**Interviewer:** The target is the Transposon Tf2-11 polyprotein from Vitis vinifera.

Target sequence: MDKTERKKVVGLLQPLPIPERPWESISMDFITGFPKVHDFKSIFVVVDRFSKYVVFIPAPDACPVEEAAKLFFNNVVKHFRLPRNIVTDRDARFTSRFWVELFKLLGSELKFSTTNHSQTDGQTKRINALLEEYLRHYVTAIQKNWVDLLDIAQLYYNLQKSSATGMSPFELAIGGG

Starting binder: SVLARFRKAANEINKTPLNKKNWKKLMALANELESLSKEYEAQGNGEPAKPLIAELGKFKKLVARYGQ

Structure prediction before any mutation:
Amino acid sequence: MDKTERKKVVGLLQPLPIPERPWESISMDFITGFPKVHDFKSIFVVVDRFSKYVVFIPAPDACPVEEAAKLFFNNVVKHFRLPRNIVTDRDARFTSRFWVELFKLLGSELKFSTTNHSQTDGQTKRINALLEEYLRHYVTAIQKNWVDLLDIAQLYYNLQKSSATGMSPFELAIGGG
Amino acid sequence: SVLARFRKAANEINKTPLNKKNWKKLMALANELESLSKEYEAQGNGEPAKPLIAELGKFKKLVARYGQ
Repeated sequence: MDKTERKKVVGLLQPLPIPERPWESISMDFITGFPKVHDFKSIFVVVDRFSKYVVFIPAPDACPVEEAAKLFFNNVVKHFRLPRNIVTDRDARFTSRFWVELFKLLGSELKFSTTNHSQTDGQTKRINALLEEYLRHYVTAIQKNWVDLLDIAQLYYNLQKSSATGMSPFELAIGGG
Repeated sequence: SVLARFRKAANEINKTPLNKKNWKKLMALANELESLSKEYEAQGNGEPAKPLIAELGKFKKLVARYGQ
């Protein structure tokens, strides 16, 4: 008798499609262990998966999901748009609560067509590693209140042209029109 | 302060779409950010701003194409 010893039919969650326009699919990550400035010890990093445009947001360690949703709303949704899906290494419970809190801030009912992915692909992992290295060098080099200078770090990064495409994230995400 | 004005200009560029409607605003912000970067460096606090000055030159060339 047996049963159920199977290998998992799993993989019911499908990989996210490659986005075809800016701000449709984003990744999010929290990078921790920065020097404390007021209540901030982490950076909430959002990357548009189409353009690689980054948004850097000061955040507390162990950022509560409600605060993460407020930060995302105020720094991303208000200026760009609401994404259809989010890629993150946070677990599904965090991401489900994140969407609930985000829709509360929008004052609307939960929208269908939103998706959460609790794993990242290889390209997203490489980008996140590069961003962590960049931010740690940036914060170490300034030796001052890094929170006040984070918008400059963001602008500098988003203006860097890719040698492969000749275009910067700024050009791809919010340039043209 | 110089730092506060610098952060404000960078933040506004970060939020302003590049198109024919906004190119004059972006050019003005880029010029302001260059001027503030030089002032910030003169105060001995310039390391975070120094790499940005070179990129602002390239950015201004891009923005100018939208004024054609």

**Designer:** All structures and binding effects here are computed predictions, not experimental measurements.

**Interviewer:** The first variant is P48V, in binder helix 3, where proline touches the target's Y138, I142 and L149. What happens?

**Designer:** It outperforms the start by a wide margin in silico and becomes the current lead. Valine keeps only the I142 contact, while binder Y40 now reaches target L149. A nonpolar residue free of proline's backbone constraints may let the helix settle better.

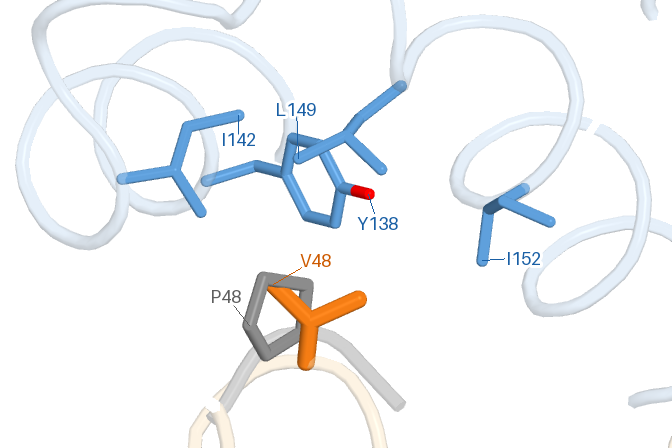
P48V beside target Y138, I142, L149 and I152, with the old side chain gray, the new one orange and target residues blue. Throughout, dashed lines are the polar contacts of just the one model drawn; the text follows the consensus of the predictions, so the two can differ.

**Interviewer:** On the same helix, F59 rests against target L159 and F170. What about F59V?

**Designer:** It is predicted to diminish binding sharply, and no reliable pose emerges. Valine is probably too short to cover that hydrophobic patch, so F59 stays.

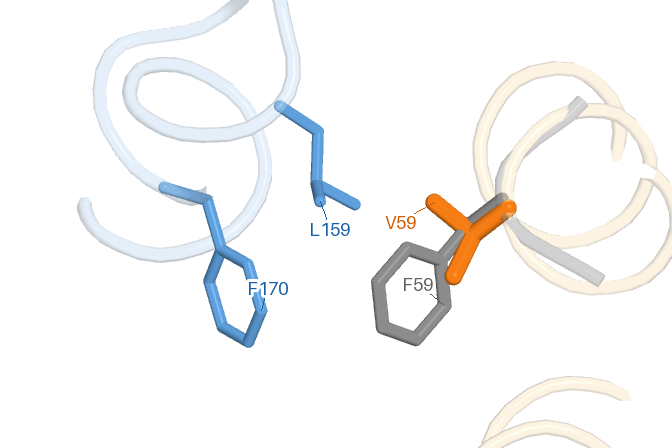
F59V overlaid on the earlier design's pose, with target L159 and F170.

**Interviewer:** R7, in binder helix 1, forms a salt bridge with target D148, and P51, in helix 3, meets target Y156. How does R7Q/P51L fare?

**Designer:** It badly underperforms the current lead in silico. The binder sits differently: Q7 hydrogen-bonds to the target's G166 backbone and touches E171, while L51 meets target Y53, H79 and F80. Losing the salt bridge could contribute, but the substitutions' effects cannot be separated here. Neither is kept.

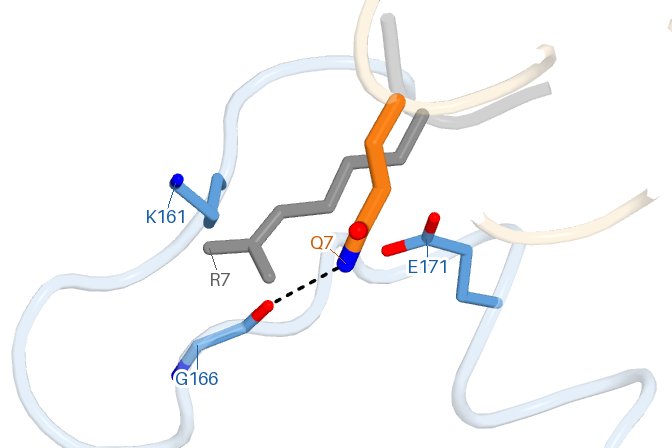
R7Q with the old binder overlaid on the new pose, near target K161, G166 and E171.

**Interviewer:** Binder N11, in helix 1, lies against target D151. What does N11H do?

**Designer:** Predicted binding is essentially unchanged. Histidine touches the same aspartate and apparently adds nothing useful, so the current lead stands.

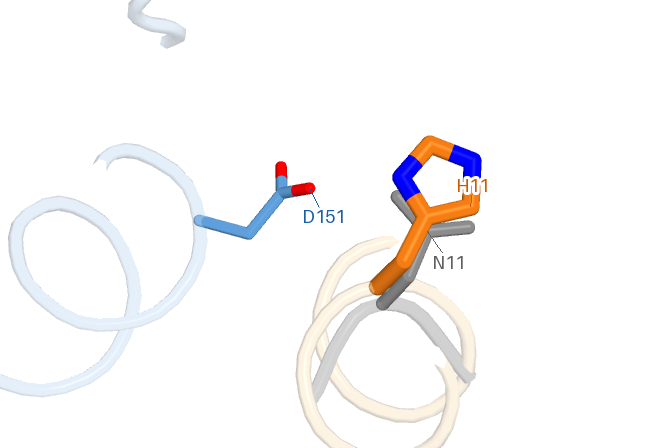
N11H beside target D151.

**Interviewer:** And F6M? That helix 1 phenylalanine contacts target L149 and I152.

**Designer:** This variant underperforms in silico and is set aside. Methionine holds on to I152, but both it and binder Y40 lose target L149. Binder A10 gains contact with target L155, and binder N14 a hydrogen bond to target Y53, yet these seem not to offset the thinner hydrophobic coverage.

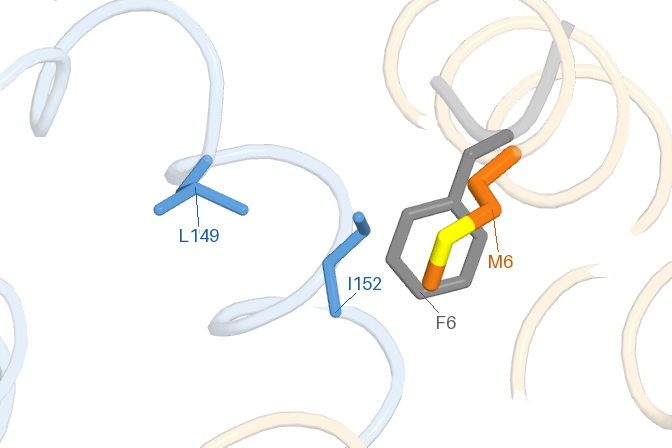
F6M beside target L149 and I152.

**Interviewer:** Back in binder helix 3, V48 touches target I142. What comes of V48S?

**Designer:** The substitution is predicted to diminish binding greatly, so valine remains. Serine finds no lasting target contact, and binder P51 loses target Y156, although binder L3 picks up target N145. Simply removing proline thus seems insufficient; valine's nonpolar character probably matters too.

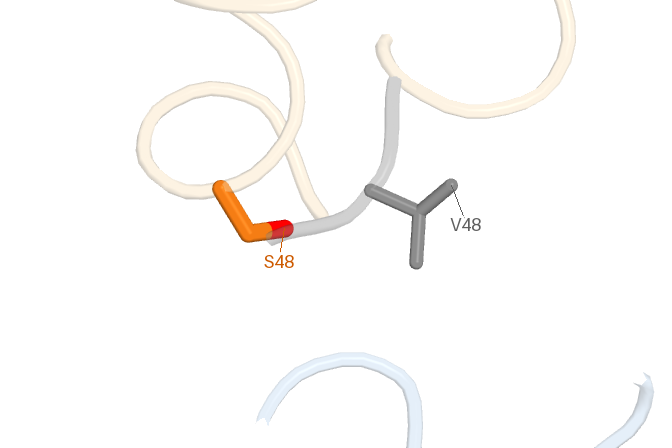
V48S with the old binder overlaid on the new pose and no target residue near enough to draw.

**Interviewer:** R7V changes only the arginine that pairs with target D148. How does it compare?

**Designer:** It underperforms heavily in silico and is dropped. Valine still touches D148 but cannot form a salt bridge, which suggests that arginine's charge and reach count for more than contact alone.

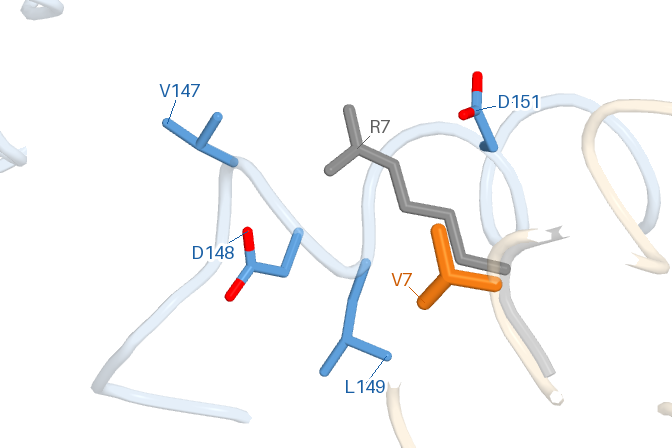
R7V among target V147, D148, L149 and D151.

**Interviewer:** In binder helix 1, N14 has a backbone hydrogen bond to target Y53, bonds to the D151 backbone, and lies against Q154 and L155. What about N14S?

**Designer:** Predicted binding diminishes steeply, and the binder cannot be placed with confidence. Serine is also polar, but perhaps too short to maintain that network. Asparagine stays.

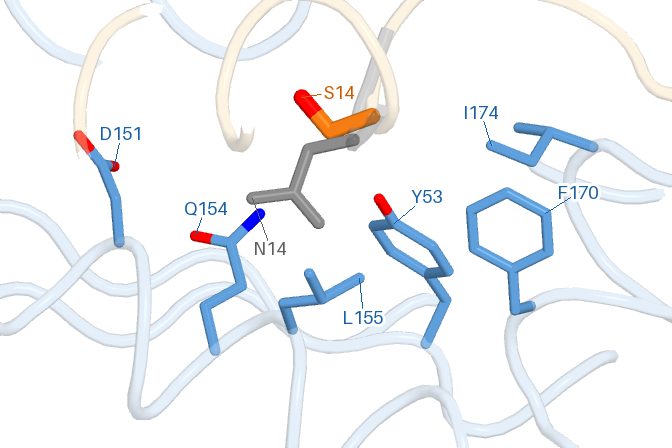
N14S overlaid on the earlier design's pose, with target residues including Y53, D151, Q154 and L155.

**Interviewer:** L18, in a binder loop, hydrogen-bonds backbone to backbone with target I174 and G176. What is the effect of L18K?

**Designer:** It strongly underperforms in silico, yields no dependable pose and is discarded. Lysine could make the same backbone bonds, so those contacts don't explain the result. Leucine may help hold the loop in shape.

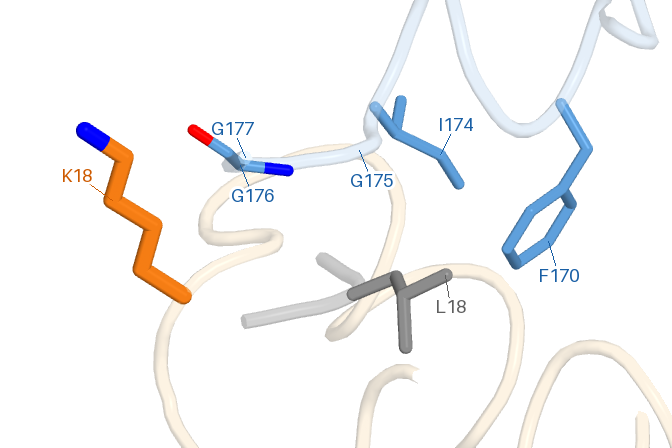
L18K overlaid on the earlier design's pose, with target F170 and I174 through G177.

**Interviewer:** E47, in binder helix 3, only grazes target A141. How does E47I do?

**Designer:** It performs on a par with the current lead in silico and isn't carried forward. Isoleucine makes equally marginal contact, so this position probably contributes little to the interface.

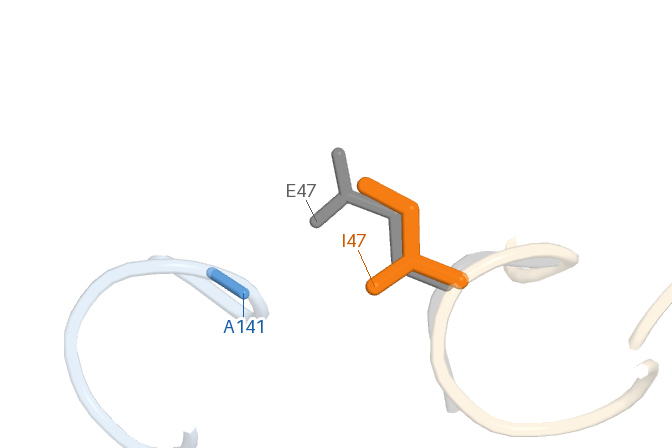
E47I near target A141.

**Interviewer:** K15, in binder helix 1, leans on target H79. What happens with K15Y?

**Designer:** It is predicted to boost binding, and this variant becomes the current lead. Tyrosine keeps H79, adds target F80 and hydrogen-bonds to target Q154. Its ring plausibly suits those aromatic neighbors, while its hydroxyl offers a polar attachment.

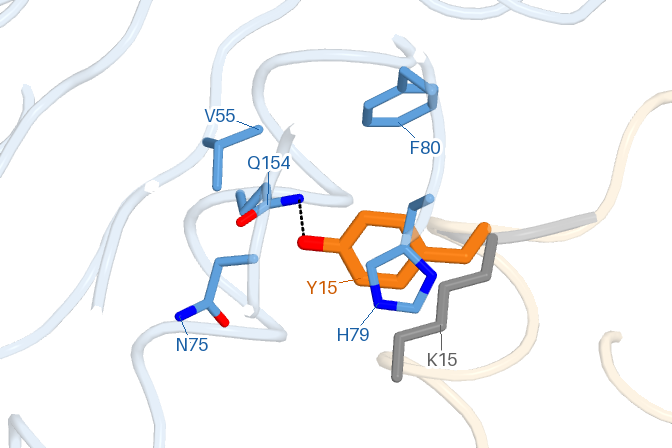
K15Y among target V55, N75, H79, F80 and Q154.

**Interviewer:** Early in binder helix 1, L3 sits against target D148 and L149. And L3R?

**Designer:** In silico it underperforms severely, with no trustworthy pose, so leucine is retained. Despite the nearby aspartate, the position seems to need a nonpolar partner for target L149.

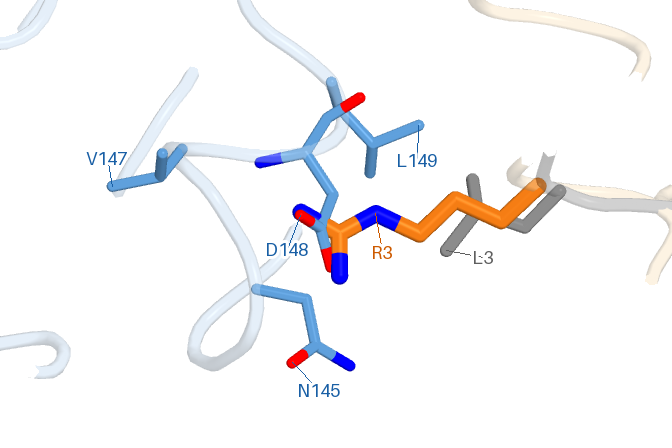
L3R overlaid on the earlier design's pose, with target N145, V147, D148 and L149.

**Interviewer:** I13, on that same helix, contacts target L155 and F170. What does I13L change?

**Designer:** Predicted binding stays about level. Leucine meets the same residues, though binder Y66 loses contact with target G176. Either aliphatic shape appears to fit, and the current lead keeps isoleucine.

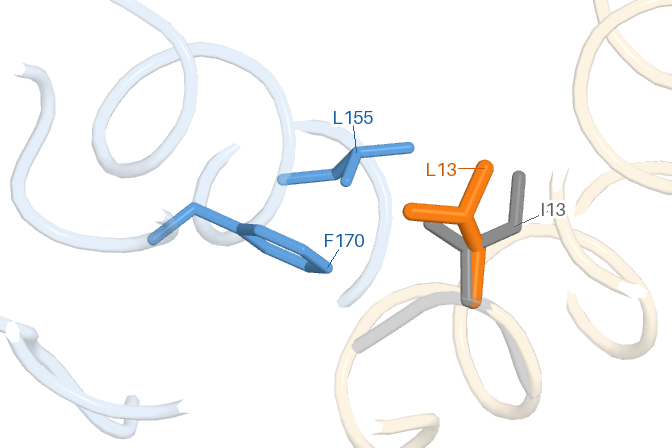
I13L beside target L155 and F170.

**Interviewer:** What about N14Y, at the asparagine that bonds to target Y53 and D151 and touches Q154 and L155?

**Designer:** It is predicted to diminish binding drastically, leaving the pose uncertain, and is rejected. Tyrosine may be too bulky. Since the smaller serine also fares poorly, the site likely depends on asparagine's particular size and hydrogen-bonding geometry.

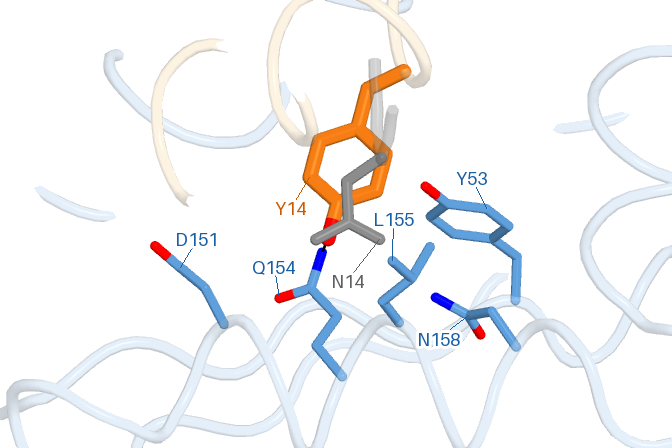
N14Y among target Y53, D151, Q154, L155 and N158.

**Interviewer:** Binder F6 contacts target L149 and I152, and binder N11 touches target D151. How does F6M/N11R fare?

**Designer:** The pair outperforms the current lead in silico and is kept. R11 forms a salt bridge with target D151 and a hydrogen bond to target N75. Binder R7 also bridges to D151, giving up its hydrogen bond to the target's D148 backbone, and binder A10 meets target L155. M6 retains target I152, while it and binder Y40 again lose L149.

Better charge pairing may outweigh that loss. However, F6M alone underperforms on an earlier lead and N11R never appears alone, so the gain belongs to the combination.

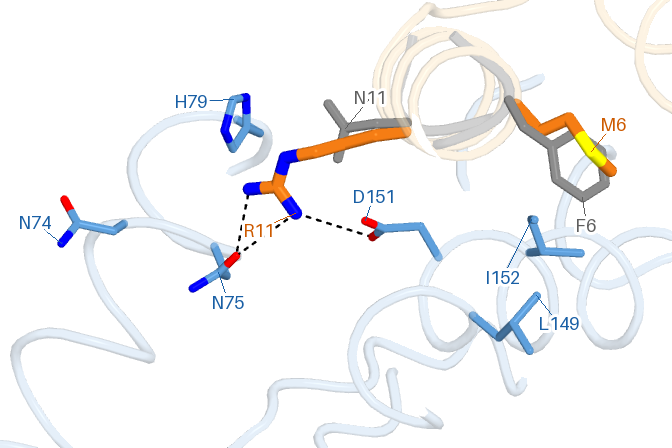
F6M/N11R with target N74, N75, H79, L149, D151 and I152.

**Interviewer:** Which design is best overall?

**Designer:** The one carrying F6M/N11R/K15Y/P48V. It far outperforms the start in silico, and its interface is predicted with confidence.

Final binder: SVLARMRKAAREINYTPLNKKNWKKLMALANELESLSKEYEAQGNGEVAKPLIAELGKFKKLVARYGQ

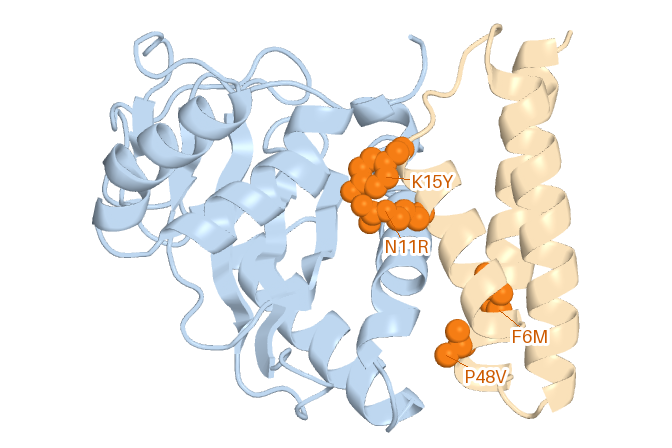
The whole final complex, with the target pale blue, the binder pale orange and side chains that differ from the start as orange spheres.

**Interviewer:** What does this target want from a binder?

**Designer:** The predictions favor two helices covering its hydrophobic surface. Binder L3 meets target L149, M6 and A10 meet target I152, and I13 and F59 cover target L155, L159 and F170. Position 13 accepts isoleucine or leucine, whereas 59 prefers the large ring to valine. Valine beats proline and serine at 48, although it shows no steady target contact in the final model and may act indirectly.

Around that surface, they favor specific polar partners: arginine at 7 for the target's acidic D148 and D151, and arginine at 11 when paired with M6. They also favor asparagine at 14 for its hydrogen bonds, tyrosine at 15 against target H79 and F80, and leucine at 18, where the binder loop pairs with the target backbone.

They argue against removing the charge at 7, putting positive charge at 3 or 18, resizing 14, shrinking 59 or making F6M on its own. Extra hydrophobicity at the peripheral position 47 brings no predicted benefit.